A tryptophan on a β-strand, set among leucines, an isoleucine and a phenylalanine, is the landmark of this site on a DUF4440 domain-containing protein from Pseudomonadota. The site also takes in a helical stretch bearing glutamates and glutamines, and loops that present serines.

Target sequence: MKVTDPKNLNKHFNELFRADDLDGMMALYESSAVLCLASGHVLNGSEQIREQMKTLLALRGELTSEHLSCVQRDDLAMLHAKWQFKGSDSAGNAIDIGGYSSKLAKKGEDGAWRYVMDLPVAFRP

The binder is a nanobody (VHH) of 115 residues.

Starting sequence: QVQLQESGGGLVQPGGSLRLSCAASGSLFPFYAVGWYRQPPGKQREWVATIYHDGSTNYADSVKGRFAISRDNAKNTVYLQMNDLKPEDTAVYYCNAWLFVLESWGQGTQVTVSS

Modelled complex:
Amino acid sequence: MKVTDPKNLNKHFNELFRADDLDGMMALYESSAVLCLASGHVLNGSEQIREQMKTLLALRGELTSEHLSCVQRDDLAMLHAKWQFKGSDSAGNAIDIGGYSSKLAKKGEDGAWRYVMDLPVAFRP
Amino acid sequence: QVQLQESGGGLVQPGGSLRLSCAASGSLFPFYAVGWYRQPPGKQREWVATIYHDGSTNYADSVKGRFAISRDNAKNTVYLQMNDLKPEDTAVYYCNAWLFVLESWGQGTQVTVSS
Repeated sequence: MKVTDPKNLNKHFNELFRADDLDGMMALYESSAVLCLASGHVLNGSEQIREQMKTLLALRGELTSEHLSCVQRDDLAMLHAKWQFKGSDSAGNAIDIGGYSSKLAKKGEDGAWRYVMDLPVAFRP
Repeated sequence: QVQLQESGGGLVQPGGSLRLSCAASGSLFPFYAVGWYRQPPGKQREWVATIYHDGSTNYADSVKGRFAISRDNAKNTVYLQMNDLKPEDTAVYYCNAWLFVLESWGQGTQVTVSS
């Protein structure tokens, strides 16, 4: 899938997540993209990010996001969203986590926008 | 959210073996990725091995073929089997578990390899 408007990146990501389409989700990241957790733990490159996304899909929950802003300059866009993940483990216990994300996206030479940095932050306890 | 407790450290001679355990709380632990890290004396903490929820593993080059990481989800425990231990393996070993934005560290267990 080719995303030509960076405002649609999170929407497409969530649609692919709902469809259990890991390959589609990872196609929205550049191969050298980074995902940084608030703790400072860094996932370097799409392969490490893929393992995190595979785990999140295995929980079989619902990921939603509320668009907050998109600031675009030339081939760069900064996206802010409020996300929530709701599901249950294999024993039926509820899983309800949420937070805010800041993502940097870049328009490639093929005209497609992809994530290059992803900074998800959990709600404070 | 998940709480971690390492055990199994100790003093061992070169060539010996130890098995470290990382026991965890919480029903979500089977979905966590778990890594072992070590901090040698006077050095920075370094990655050793990771096991993911699906059982796949990855190792630092310095320990490949000597260390094996495994998990037993029924016991909420991850293990690090350390074979052919060398003096340079001396360190405090920490387990780390993460699931997306959720992350926890254990308190560490000392491994000392000396003759």

Residues are numbered sequentially along each chain, not by an antibody scheme. Every structure here is computed rather than measured, as is every gain, loss or lack of change in binding. Each candidate carries binder mutations made on the parent sequence, meaning the best design up to that point.

## Candidate 1: H53P and E103L

In the binder, CDR2 His53 rests against target Thr55 and Ala58, and CDR3 Glu103 hydrogen-bonds to target Ser39. In the H53P/E103L variant, predicted binding is weaker than in the parent sequence, which stays. The variant cannot be placed reliably on the target. Leucine cannot make the glutamate's hydrogen bond, which may matter, but the mutations are not tested separately.

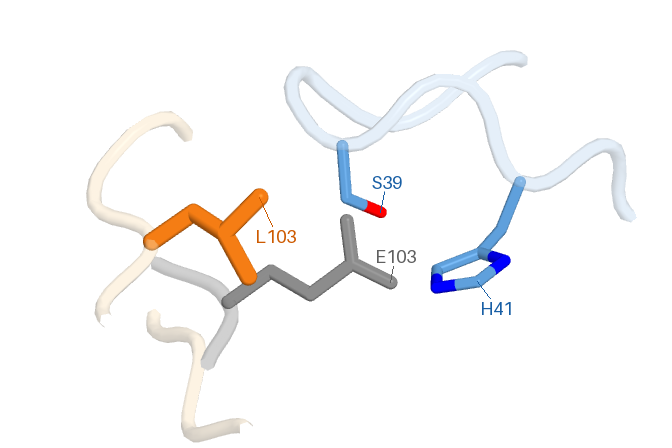
E103L near target Ser39 and His41, with the old side chain gray, the new one orange and target residues blue. Here and below, any dashes link polar atoms that lie close in one sampled model; a bond that most other predictions lack is treated as absent in the text.

## Candidate 2: Y52F

Y52F removes the hydroxyl from CDR2 Tyr52, which lies against target Glu51. The predicted consequence is preserved binding, and the mutation is not kept. Phenylalanine holds the same contact, and binder Trp98 gains one with target His41. The hydroxyl appears dispensable.

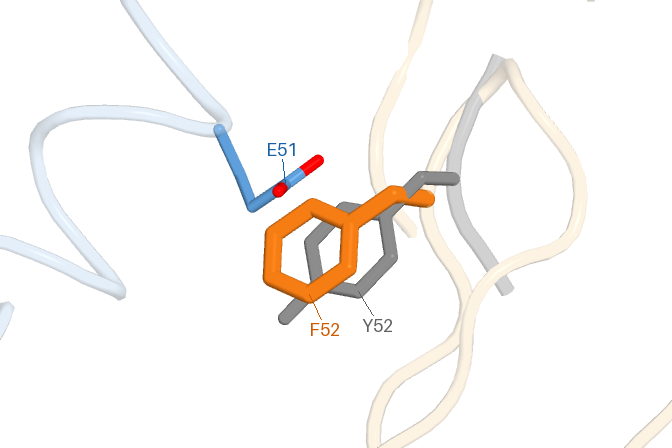
Y52F beside target Glu51.

## Candidate 3: D54E and E103K

D54E lengthens CDR2 Asp54, which forms a salt bridge with target Lys54 but sits near the like charge of target Glu51. E103K reverses the charge of the residue bonded to target Ser39. Built from the parent sequence, this variant is predicted to be the weaker binder and is dropped. No dependable pose emerges to show which mutation is responsible.

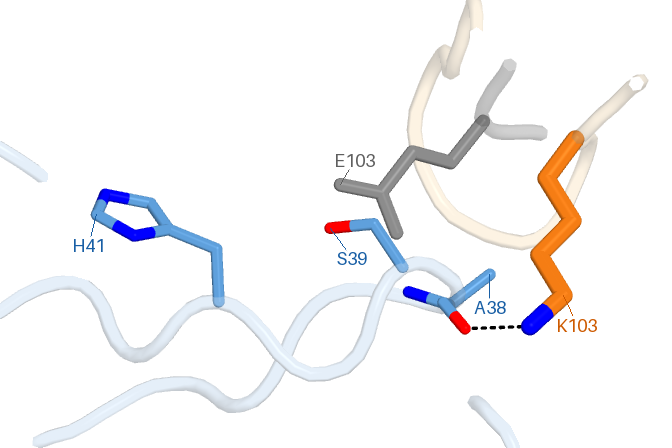
E103K with target Ala38, Ser39 and His41.

## Candidate 4: F100R

CDR3 Phe100 nestles among target Gln52, Leu56, Trp83 and Pro120, and its backbone hydrogen-bonds to that glutamine. In the F100R variant, the modelled association is weaker than in the parent sequence, so phenylalanine stays. The variant's placement is uncertain, but the likely cost is bringing a charged, strongly hydrated group into a mostly nonpolar pocket.

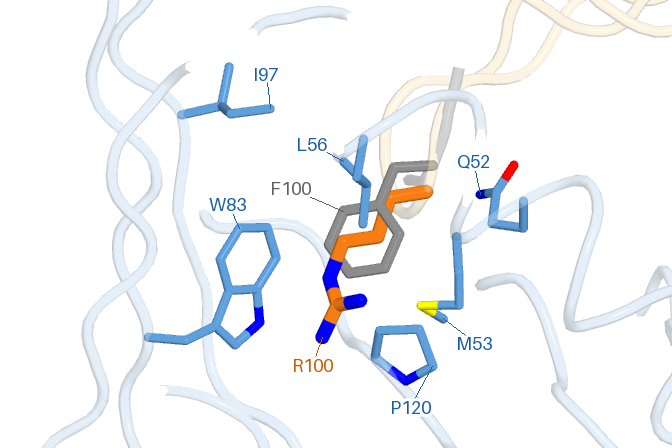
F100R among target Gln52, Met53, Leu56, Trp83, Ile97 and Pro120.

## Candidate 5: S27L, F31L, Y52S and L99G

In CDR1, Ser27 hydrogen-bonds to target Asp89 and Asn93, while Phe31 touches target Ala58, Leu59 and Asp89. Binder Tyr52 meets target Glu51, and CDR3 Leu99 meets target Leu59. The computed consequence of replacing all four is weakened binding, and none is kept. No trustworthy complex results. Losing a hydrogen-bonding group while shrinking three packing side chains plausibly removes too much of the interface.

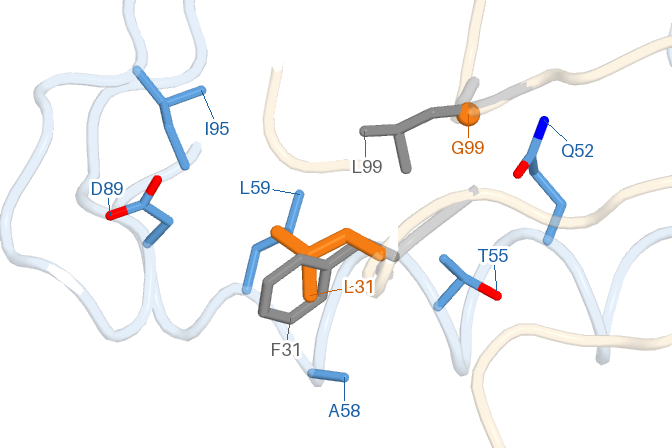
F31L and L99G, laid onto the earlier design's pose, with target Gln52, Thr55, Ala58, Leu59, Asp89 and Ile95.

## Candidate 6: L28S, Y52F, H53S and F100G

Binder Leu28 touches target Ile95, binder Tyr52 and His53 lie along the target helix, and binder Phe100 occupies the pocket at target Trp83. The variant with all four replaced is expected to bind more weakly than the parent sequence and is set aside. It has no well-defined pose. Glycine would leave the pocket empty, making F100G a reasonable but unproven suspect.

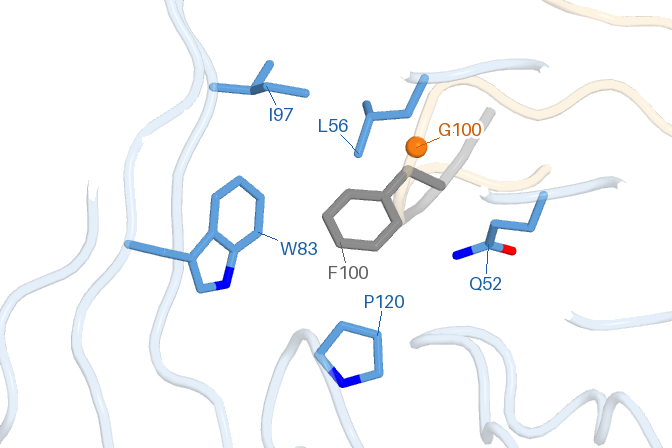
F100G with target Gln52, Leu56, Trp83, Ile97 and Pro120.

## Candidate 7: D54S

D54S removes the charge of binder Asp54, and with it both the salt bridge to target Lys54 and the like-charge pairing with target Glu51. In this variant, predicted binding is far stronger than in the parent sequence, and D54S is carried forward.

Binder Ser54 and Ser56 both now hydrogen-bond to target Glu51. CDR3 adjusts too: its Trp98 reaches target His41 and its Glu103 leans on target Ser39, while its Phe100 loses the backbone bond to target Gln52 and its Val101 leaves target Pro120. Exchanging repulsion for hydrogen bonding at target Glu51 appears to be worth much more than the salt bridge.

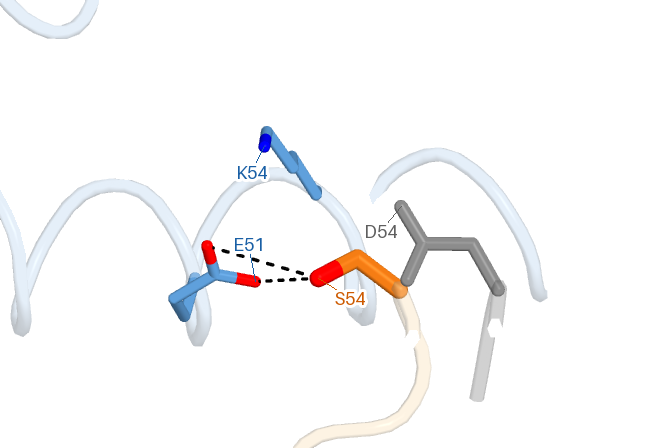
D54S with target Glu51 and Lys54.

## Candidate 8: V101A

V101A trims CDR3 Val101, which now touches target Ile97 and Val121. The predicted result is preserved binding, and valine stays. Alanine settles against target Trp83, Pro120, Val121 and Ala122, while packing elsewhere against target Ser39, Gln52 and Ala58 is lost. The gains and losses may roughly cancel.

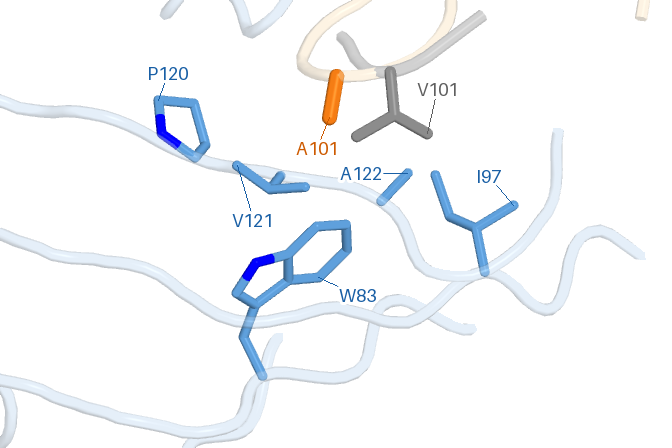
V101A with target Trp83, Ile97, Pro120, Val121 and Ala122.

## Candidate 9: Y52M

Y52M puts a flexible chain in place of the binder ring lying against target Glu51. Made from the parent sequence, this variant is computed to be the weaker binder and is not kept. Methionine still reaches the glutamate, but binder framework Tyr37 loses its hydrogen bond to target His41, and contacts with target Ala58 and Ile97 lapse. A rigid ring may help seat the surrounding interface.

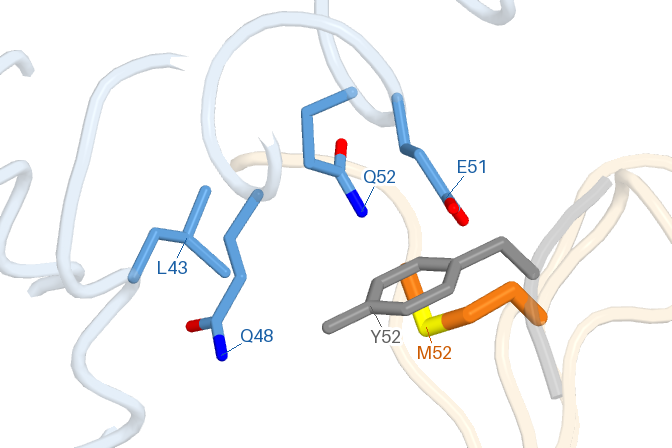
Y52M with target Leu43, Gln48, Glu51 and Gln52.

## Candidate 10: Y52F, S54N, F100I and V101I

Binder Tyr52 and Ser54 both engage target Glu51. Binder Phe100 touches target Gln52, Leu56, Leu59 and Ile97, and binder Val101 touches target Ile97 and Val121. With all four mutated, predicted binding is far weaker than in the parent sequence, which stands.

Binder Phe52 only grazes target His41, binder Asn54 finds no lasting partner, and the hydrogen bonds from binder Ser56 and Tyr37 disappear. The isoleucines do find nonpolar surface, both touching target Leu56. The loosened hold on target Glu51 and the missing ring in the pocket could each contribute.

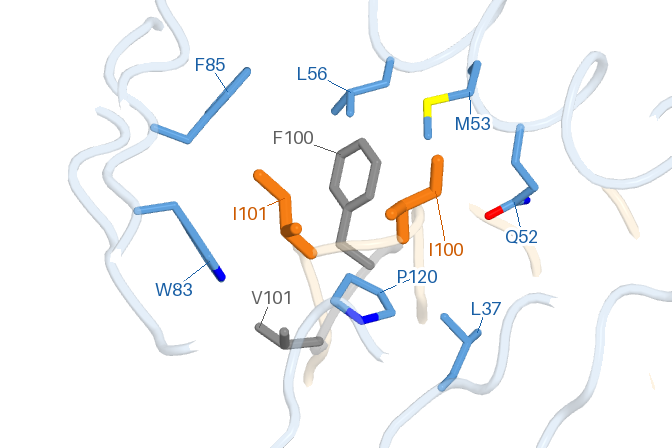
F100I and V101I with target Leu37, Gln52, Met53, Leu56, Trp83, Phe85 and Pro120.

## Candidate 11: F31D

F31D puts an acid in place of CDR1 Phe31, which covers target Ala58 and Leu59. The modelled consequence is weakened binding, and the parent sequence is unchanged. Aspartate still touches target Leu59 and hydrogen-bonds to the side chain and backbone of target Ser90, but it approaches the like charge of target Asp89. Binder His53 also loses target Ala58. In this background, the new bonds apparently fail to repay the lost packing and added repulsion.

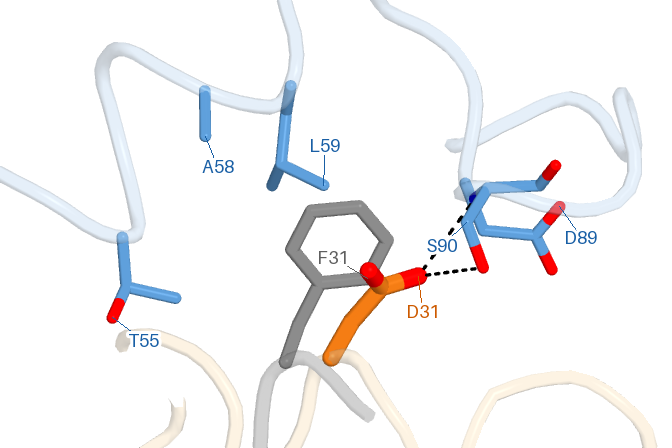
F31D with target Thr55, Ala58, Leu59, Asp89 and Ser90.

## Candidate 12: L28R and F31N

CDR1 Leu28 rests on target Asp89 and Ile95, and binder Phe31 on target Ala58 and Leu59. The L28R/F31N variant is predicted to be a weaker binder than the parent sequence and is discarded. Arginine keeps the leucine's contacts and bonds to the backbone of target Ala94. Asparagine touches target Leu59 and bonds to the backbone of target Ser90. Lost packing around target Ala58 may again matter, though neither mutation is isolated.

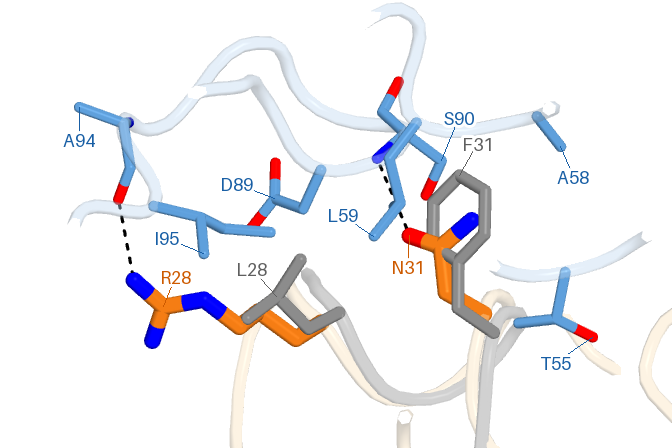
F31N and L28R with target Thr55, Ala58, Leu59, Asp89, Ser90, Ala94 and Ile95.

## Candidate 13: S56N

CDR2 Ser56 donates a hydrogen bond to target Glu51. In the S56N variant, computed binding is about as strong as in the parent sequence, so serine stays. Asparagine makes the same bond with its amide, which probably explains why little changes despite some shuffling of contacts elsewhere.

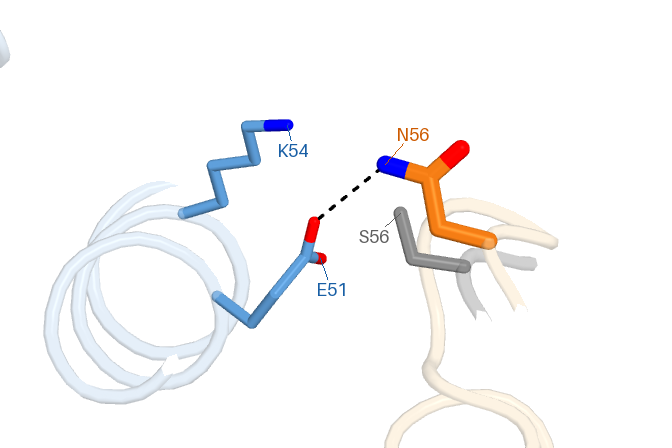
S56N with target Glu51 and Lys54.

## Candidate 14: N58V

N58V replaces CDR2 Asn58, which only brushes target Gln48. The expected consequence is preserved binding, and the mutation is not adopted. Valine makes no persistent contact with the target, so there seems to be little lost and nothing added.

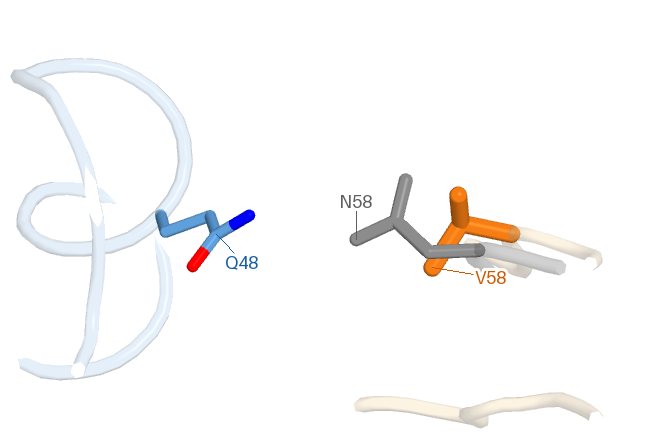
N58V near target Gln48.

## Candidate 15: Y52K

Y52K places a positive charge where the ring of binder Tyr52 meets target Glu51. Built on the parent sequence, this variant is modelled as the weaker binder and is dropped. Lysine lies against the glutamate without forming a salt bridge, and binder Tyr37 and Ser56 lose their hydrogen bonds to target His41 and Glu51. Together with Y52M, this suggests that a ring matters more here than a complementary charge.

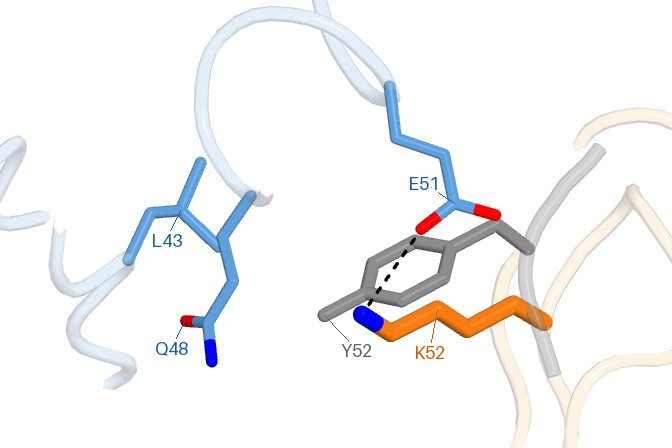
Y52K with target Leu43, Gln48 and Glu51.

## Candidate 16: L102R

CDR3 Leu102 has no consistent target contact in the parent sequence. In the L102R variant, predicted binding is stronger, and the mutation joins D54S. Arginine lies along target Ile95 and Ile97. Binder Leu99 also reaches target Ile95, and binder Phe31 touches target Asp89, which loses its hydrogen bond from binder Ser27. No salt bridge appears, so the benefit may come from a long side chain that reaches the strand while leaving its charged tip in water.

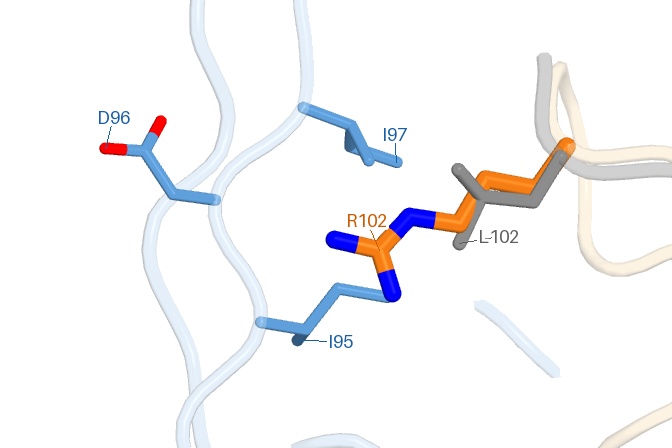
L102R with target Ile95, Asp96 and Ile97.

## Candidate 17: Y52F and N58F

Binder Tyr52 lies against target Glu51, while binder Asn58 is at the limit of contact with target Gln48. The predicted consequence of making both phenylalanine is strengthened binding, and both mutations enter the parent sequence.

Binder Phe52 touches target Leu43 and Glu51, and binder Phe58 covers target Gln48 and Glu51. Binder Trp98 gains a hydrogen bond to target Gln52. Rings can rest on the methylene groups of glutamate and glutamine, which may explain their fit to this polar helix. The earlier neutral result for Y52F points toward N58F, but the background differs and the two may cooperate.

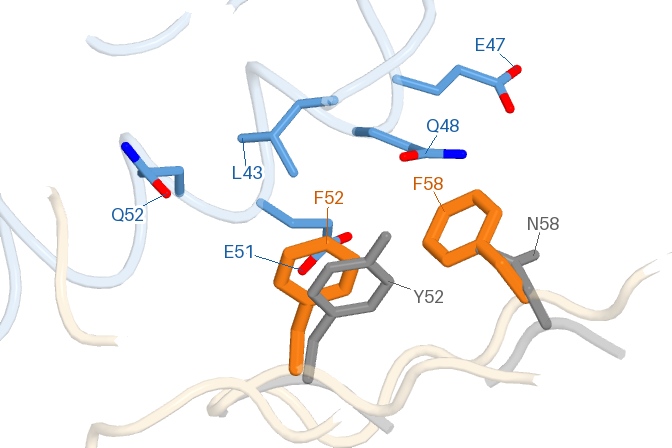
Y52F and N58F with target Leu43, Glu47, Gln48, Glu51 and Gln52.

## Candidate 18: P30S, F31D, H53P and S56A

In CDR1, Pro30 has no stable target contact, while Phe31 touches target Thr55, Ala58, Leu59 and Asp89. In CDR2, His53 meets target Thr55 and Ser56 hydrogen-bonds to target Glu51. The variant with all four mutations is predicted to be the stronger binder, and it becomes the parent sequence.

Binder Ser30 stays free, and binder Asp31 bonds to the side chain and backbone of target Ser90, still close to target Asp89. Binder Pro53 and Ala56 rest on target Thr55 and Glu51, respectively. Binder Leu28 moves from target Asp89 and Ile95 to Ser90, and CDR3 gains hydrogen bonds to target Gln52 and Ser39.

F31D is unfavorable alone in an earlier background, and H53P is part of an unfavorable pair, so context seems to matter. Removing one proline and adding another may reshape the loops, but the contacts do not identify the cause.

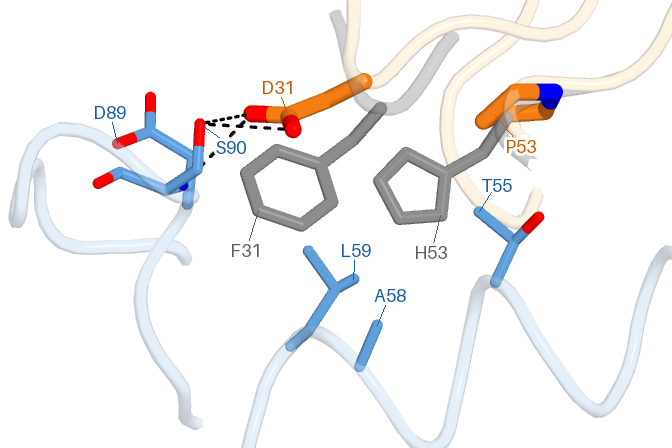
F31D and H53P with target Thr55, Ala58, Leu59, Asp89 and Ser90.

## Candidate 19: W98Q and R102W

CDR3 Trp98 spans target Leu37, His41 and Leu43 and hydrogen-bonds to target Gln52. Binder Arg102 by now only skims target Asp96 and Ile97. In the W98Q/R102W variant, computed binding is weaker than in the parent sequence, and neither mutation is kept. Glutamine retains the hydrogen bond and target Leu37 but gives up target His41 and Leu43. The new tryptophan lies on target Ile95 and Ile97. Losing the broad ring at binder position 98 is a plausible cause, though it is not tested alone.

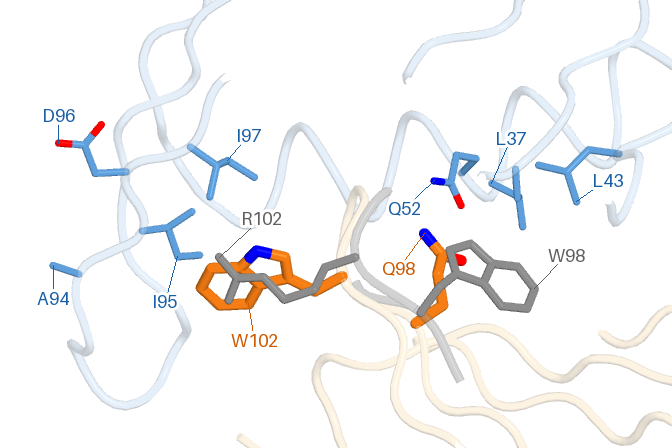
W98Q and R102W with target Leu37, Leu43, Gln52, Ala94, Ile95, Asp96 and Ile97.

## What the target wants from a binder

The best design is candidate 18, which carries P30S, F31D, Y52F, H53P, D54S, S56A, N58F and L102R. It is predicted to bind far more strongly than the starting design, and its interface is modelled with confidence.

Final sequence: QVQLQESGGGLVQPGGSLRLSCAASGSLFSDYAVGWYRQPPGKQREWVATIFPSGATFYADSVKGRFAISRDNAKNTVYLQMNDLKPEDTAVYYCNAWLFVRESWGQGTQVTVSS

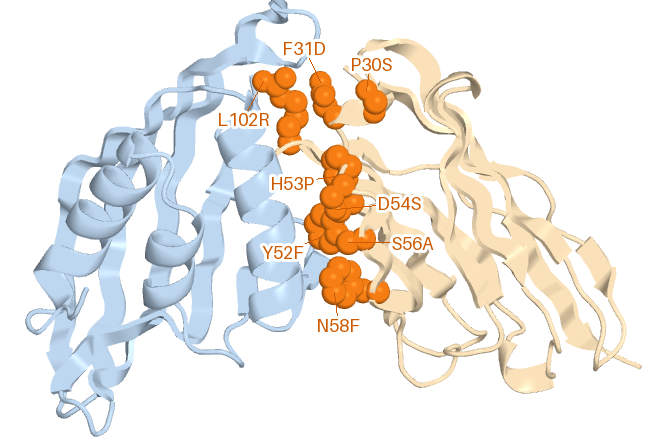
The whole final complex, with the target pale blue, the binder pale orange and side chains that differ from the start as orange spheres.

The predictions favor a CDR2 built around target Glu51. The clearest gain comes from a small, neutral hydrogen-bond donor at binder position 54. Aromatic rings at binder positions 52 and 58 cover the helix, while position 56 accepts serine, asparagine or, in combination, alanine.

In CDR3, they favor Phe100 in the pocket formed by target Leu56, Trp83, Phe85 and Ile97, and Trp98 across target Leu37, His41 and Leu43. Binder Leu99 covers target Leu59, and a small nonpolar residue suffices at binder position 101. Arginine is preferred to leucine at binder position 102, although its final contacts are faint. Binder Glu103 and Tyr37 supply hydrogen bonds to target Ser39 and His41. In CDR1, Asp31 bonded to target Ser90 is favored only alongside its accompanying mutations.

The predictions argue against an acid at binder position 54, a flexible chain in place of the ring at 52, and a lone swap of phenylalanine for aspartate at 31. They also disfavor arginine at binder position 100, and every candidate that gives up that phenylalanine is predicted to bind more weakly.